Scientist: How does a nanobody cover a patch of aromatic side chains while also satisfying the charges and exposed backbone around it? That is the problem posed by this DUF771 domain-containing protein from Sporolactobacillus.

The target: MEQDKTFWNFKDLEQHTGYKYLWLTRNILFRPEWRKKLDADNGGPVFYPRRPGQRWKFIAEPMEQFLKDNFKDLFREAG

The starting nanobody: QVQLQESGGGLVQAGGSLRLSCAASGTTGRAAVMGWYRQAPGKQREWVAGIFSSGIKAYADFVKGRFTISRDNAKNTVFLQMNSLKPEDTAVYYCNRYDSDGPGKGGPWGKGTQVTVSS

Co-folded model of the target and the binder:
């Protein structure tokens, strides 16, 4: 893949978080409250696929910062 | 079923240090996320720190650089190094974990480990 740390593909996100595609999409990427912050159309770090076959793309540094800044709310007491 | 065992608490004077450990046992795989929480008497449990499997770390604002979270993925263990302790840090400390393969919910809480900071 291209050089580290400027952009992540989806596998990079999975490796950094430890979660798989279904969990990440269901609980973070497609939740409206998170998508509002994450979508590149709103200034966020995530380029959501718009057409079949289009790949996910993440701007690495701000995506990592999002994970750090929102950790407590992403993983609020679930049980 | 996952069981969580917190340890390392104790009585310490203000300015002192403690290192907390949390071991998980059971049949679950490696946790995607581990975290530390605390609960003082009469207060709600509050998040202290979290760590992703890659080592990305996050801290509550009140930590202000005093605590460091770390993990040993091979042993399913998470640690909290606590320095410059203040009386306000007095609480029962709990860990939690979130598995990568399940629905996104944490396991049952353990009994916790008491940290008492005297002035």
């Amino acid at each position: 893949m291209e050089q580290d740390k400027t952009f992540w593909n989806f596998k990079d996100l999975e490796q950094h978080t430890g979660y798989k595609y279904l969990w990440l999409t269901r609980n973070i990427l497609f939740r409206p409250e998170w998508r509002k912050k994450l979508d590149a159309d709103n200034g966020g770090p995530v380029f959501y696929p718009r057409r079949p076959g289009q790949r996910w793309k993440f701007i690495a540094e701000p995506m990592e910062q999002f994970l750090k800044d929102n950790f407590k709310d992403l993983f609020r007491e679930a049980g | 079923q996952v069981q969580l065992q917190e340890s390392g608490g104790g009585l310490v004077q203000a300015g002192g240090s403690l290192r907390l450990s949390c071991a998980a046992s059971g049949t679950t795989g490696r946790a995607a996320v581990m975290g530390w929480y605390r609960q003082a008497p009469g207060k709600q449990r509050e998040w202290v720190a979290g760590i992703f499997s890659s080592g990305i770390k996050a801290y509550a604002d009140f930590v202000k650089g005093r605590f460091t979270i770390s993990r040993d993925n091979a042993k399913n263990t998470v640690f909290l190094q606590m320095n410059s302790l203040k009386p306000e840090d007095t609480a029962v400390y709990y860990c939690n974990r979130y598995d990568s393969d399940g629905p996104g919910k944490g396991g049952p809480w353990g009994k916790g480990t008491q940290v008492t900071v005297s002035s």

Colleague: With each chain numbered sequentially, binder V33, W47 and F52 gather around target F71, while CDR2 hydrogen-bonds to the backbone of target H16 and G18. All structures and binding effects here are computed, not measured, and may be mistaken.

Scientist: In CDR3, P103 grazes target W23. Would P103S improve the binder?

Colleague: Probably, yes; it becomes the current lead. Serine makes no lasting target contact, so the interface doesn't explain the predicted gain.

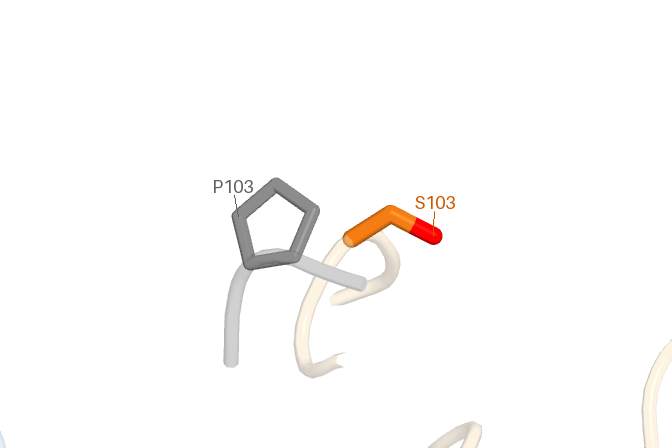
P103S, with the old side chain gray and the new one orange; target residues, blue elsewhere, are too distant to appear. Only one of the repeated predictions is pictured each time, with dashes for its possible hydrogen bonds; a bond that most other predictions lack is treated as absent in the text.

Scientist: CDR2's I56 rests against target H16, E64 and K68. How does I56W affect binding?

Colleague: Negatively, in the prediction, so isoleucine stays. Tryptophan adds target W8 and L67 and a hydrogen bond to E64, but its bulk may be awkward to accommodate.

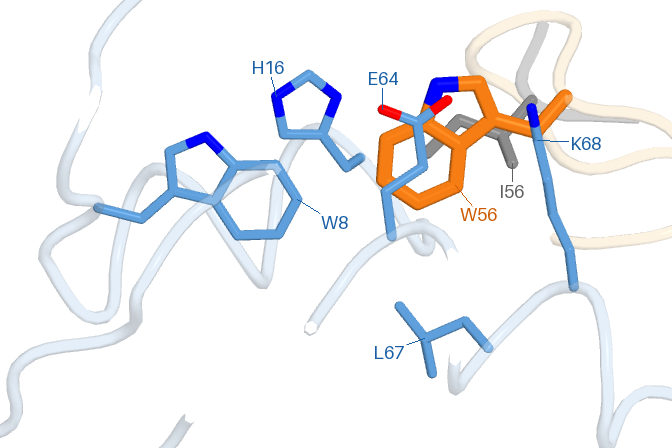
I56W with target W8, H16, E64, L67 and K68.

Scientist: CDR3's K105 has no stable target partner. Is the K105G variant stronger or weaker?

Colleague: Predicted weaker. Glycine brushes target E77 and A78, and binder S53 gains a hydrogen bond to target G18's backbone. Extra loop flexibility may outweigh that.

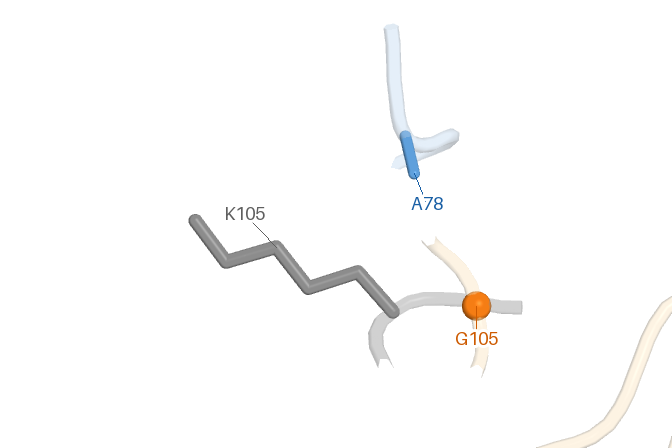
K105G with target A78.

Scientist: CDR2's K57 skims target K68, while CDR3's Y98 lies against target F75 and hydrogen-bonds to its backbone. Would K57A with Y98R help?

Colleague: Probably, yes, and both carry forward. Alanine still skims K68. Arginine keeps the F75 contacts, hydrogen-bonds to target R76's backbone and forms a salt bridge with E77. Binder S100 also gains packing and a backbone hydrogen bond with target K20. Charge pairing plausibly contributes, though neither mutation is tested alone.

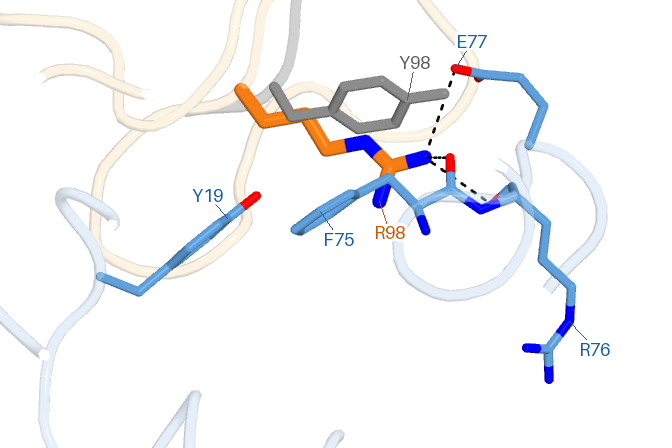
Y98R with target Y19, F75, R76 and E77.

Scientist: CDR2's A58 sits against target K68 and F71, and CDR3's D101 grazes target W23. How do A58Y and D101W affect binding?

Colleague: Negatively, as modelled. Tyrosine adds target E64 and a hydrogen bond to H16, and tryptophan settles on W23. But the binder shifts and loses other contacts, suggesting that the added bulk disturbs its seating.

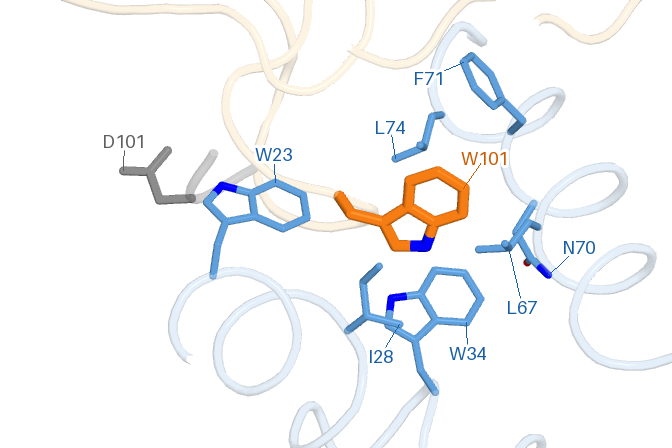
D101W, with the old binder laid onto the new pose, and target W23, I28, W34, L67, N70, F71 and L74.

Scientist: In CDR2, G50 just reaches target F71, while S54 touches target H16 and hydrogen-bonds to its backbone. Stronger or weaker with G50Y and S54T?

Colleague: Far weaker, by prediction. No reliable bound arrangement emerges, so there are no new contacts to interpret. Tyrosine may not fit in glycine's space, but either mutation could be responsible.

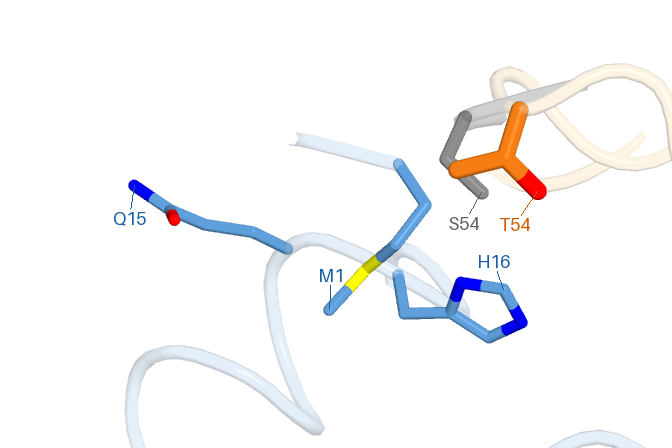
S54T with target M1, Q15 and H16.

Scientist: So binder S54 still meets target H16, and CDR3's D99 brushes target Y19. Would S54Y with D99N be better?

Colleague: Probably not; it looks worse. Tyrosine lies against target Q15 and H16, with a backbone hydrogen bond to H16, and asparagine remains peripheral. Binder I56 loses its H16 contact, which may contribute.

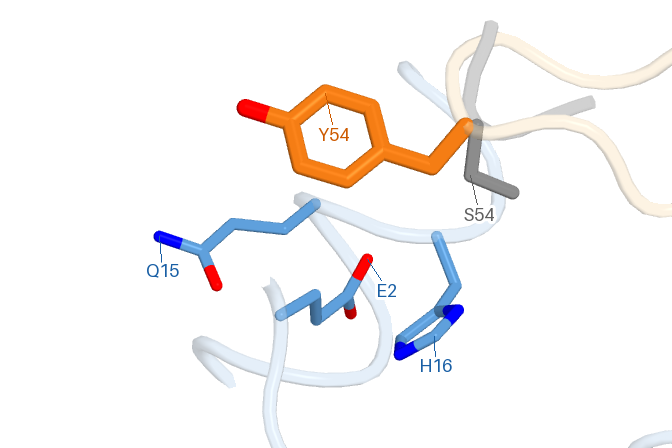
S54Y with target E2, Q15 and H16.

Scientist: In CDR1, R30 has no lasting target contact, while V33 meets target Y19, F71 and F75. What do R30P and V33F do to binding?

Colleague: They are predicted to improve it, and this variant becomes the current lead. Proline has no steady partner either, while phenylalanine meets the same aromatics, perhaps filling the space better. Binder Y37 gains a hydrogen bond to target F75's backbone and binder F52 reaches Y19, although hydrogen bonds to target R76 and E77 go. The credit belongs to the pair.

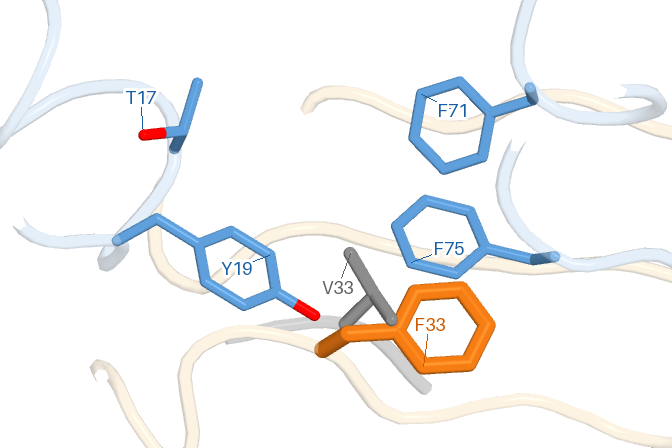
V33F with target T17, Y19, F71 and F75.

Scientist: Binder S100 holds target K20 through packing and a backbone hydrogen bond; binder D101 grazes target W23. Stronger or weaker with S100T and D101R?

Colleague: Much weaker, as computed. Threonine only skims target G18, Y19 and K20, and arginine finds no stable partner. Losing the backbone pairing is a plausible cause.

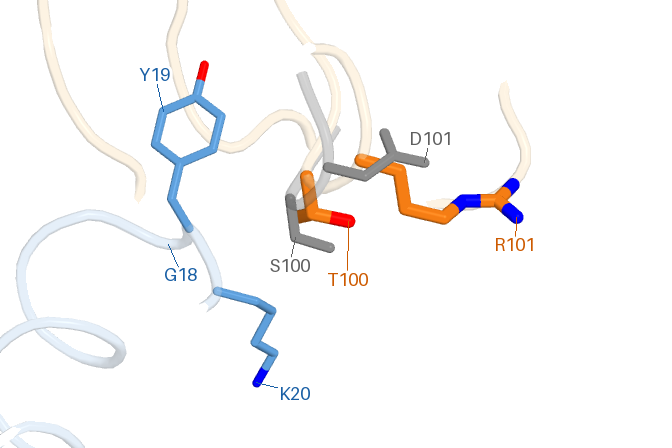
S100T and D101R with target G18, Y19 and K20.

Scientist: CDR3's G106 makes no consistent target contact. Would G106R help?

Colleague: Probably not; it looks far worse. Arginine forms a salt bridge with target E77, but binder S100 loses its hold on target K20. Replacing glycine may reshape the loop at that contact's expense.

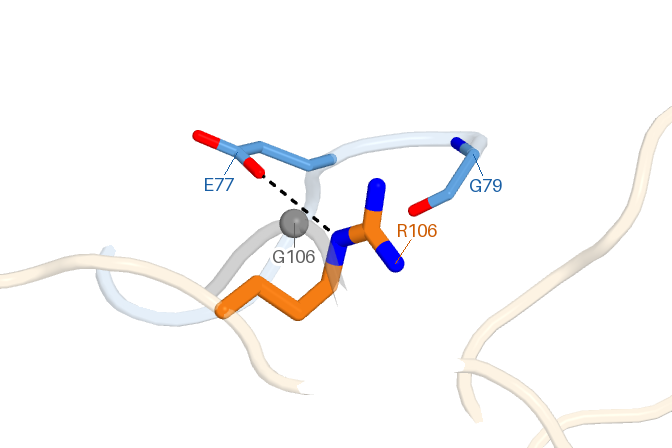
G106R with target E77 and G79.

Scientist: CDR2's I51 scarcely reaches target F71. How does binding respond to I51L?

Colleague: Very negatively, in the prediction. Leucine's contact is just as faint, so the interface offers no explanation. Isoleucine's shape may support the nanobody's own structure.

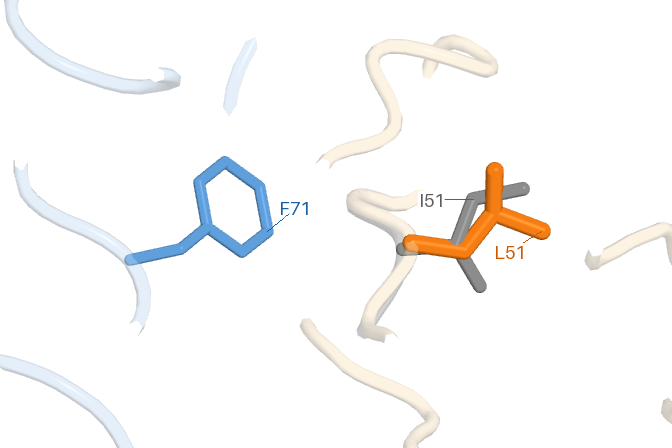
I51L with target F71.

Scientist: CDR2's F52 nestles among target T17, Y19, L67, F71 and F75. Is F52L stronger or weaker?

Colleague: Neither; predicted binding is about equal, and phenylalanine stays. Leucine gives up Y19 and L67, and some other contacts go too. New bonds may compensate: binder S53 to target Q15's backbone, and a salt bridge from binder D61 to target K72.

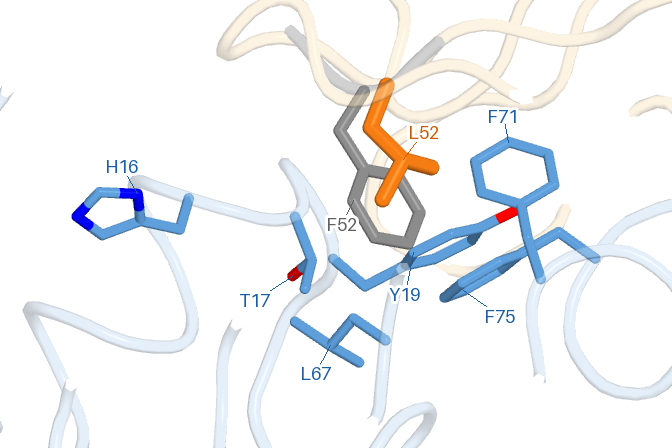
F52L with target H16, T17, Y19, L67, F71 and F75.

Scientist: Binder S54 leans on target H16 and bonds to its backbone. Would S54G make the binder better?

Colleague: Probably, yes; it joins the current lead. Glycine loses the packing but bonds to H16 backbone to backbone. That needs no side chain, and glycine may make the turn easier to form.

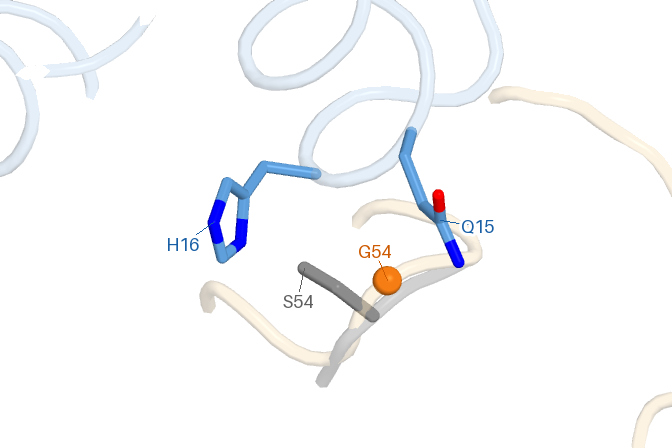
S54G with target Q15 and H16.

Scientist: In CDR3, N96 has no steady target partner, and S100 pairs with target K20. How do N96D and S100D affect binding?

Colleague: The prediction is a large loss. D100 contacts target Y19 and K20 and bonds to K20's backbone, but the backbone-to-backbone pairing goes, and binder Y37, F52 and I56 lose contacts. Either new negative charge could be to blame.

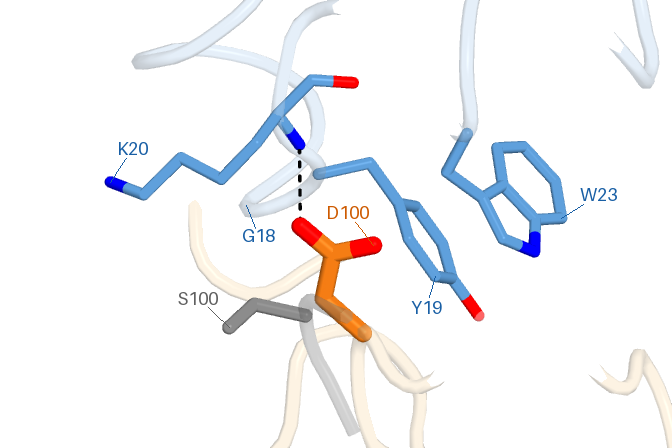
S100D with target G18, Y19, K20 and W23.

Scientist: Back to binder F52, against the target's aromatic patch and L67. Stronger or weaker with F52W?

Colleague: Weaker, as modelled. Tryptophan adds target L74 and a hydrogen bond to L67's backbone, but binder F33, Y37 and I56 lose contacts with the patch. Since leucine is tolerated, the larger ring may be crowding its neighbours.

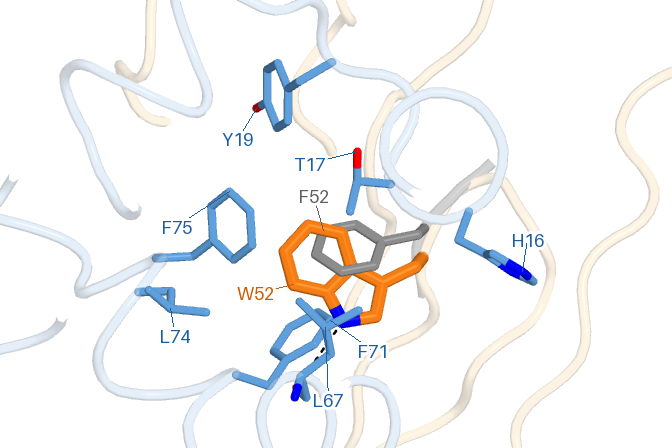
F52W with target H16, T17, Y19, L67, F71, L74 and F75.

Scientist: CDR2's G55 grazes target H16, and binder G106 now brushes target E77. Would G55F with G106R help?

Colleague: Probably not; it looks worse. Phenylalanine still only grazes H16. Arginine again pairs with E77, while binder R98 loses its hydrogen bond to target F75. Both variants containing G106R seem to trade a bond to the target's backbone for that salt bridge.

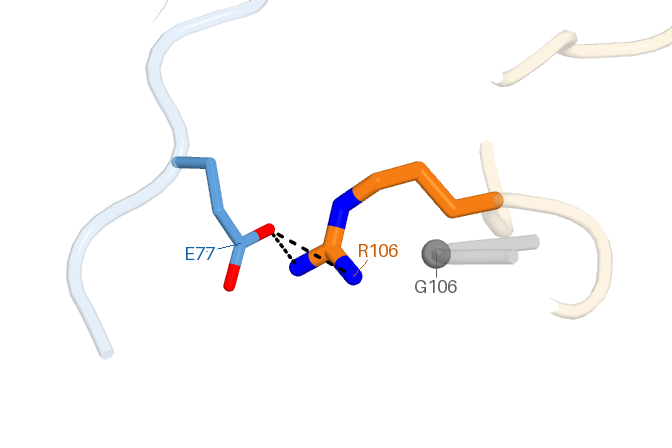
G106R with target E77.

Scientist: Which design comes out best?

Colleague: The one carrying R30P, V33F, S54G, K57A, Y98R and P103S. It is predicted to bind far better than the start, with a confidently modelled interface.

Its sequence: QVQLQESGGGLVQAGGSLRLSCAASGTTGPAAFMGWYRQAPGKQREWVAGIFSGGIAAYADFVKGRFTISRDNAKNTVFLQMNSLKPEDTAVYYCNRRDSDGSGKGGPWGKGTQVTVSS

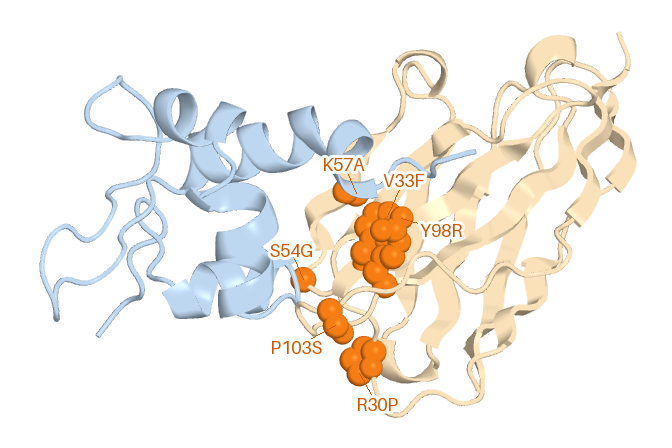
The final complex, with the target pale blue, the binder pale orange and the side chains that differ from the start as orange spheres.

Scientist: What does this target want from a binder?

Colleague: The predictions favor hydrophobic cover for target Y19, F71 and F75, supplied by binder F33, W47 and F52, with I56 and A58 alongside. Leucine also serves at 52. Around that core, they favor hydrogen bonds to the target's backbone: binder G54 to H16, S53 to G18, S100 to K20, and Y37 and R98 to F75. R98 also pairs with target E77.

They favor keeping binder I51, K105 and G106, despite their sparse contacts. They disfavor tryptophan at 52 or 56, the paired aspartates at 96 and 100, and extra bulk or salt bridges that displace existing contacts.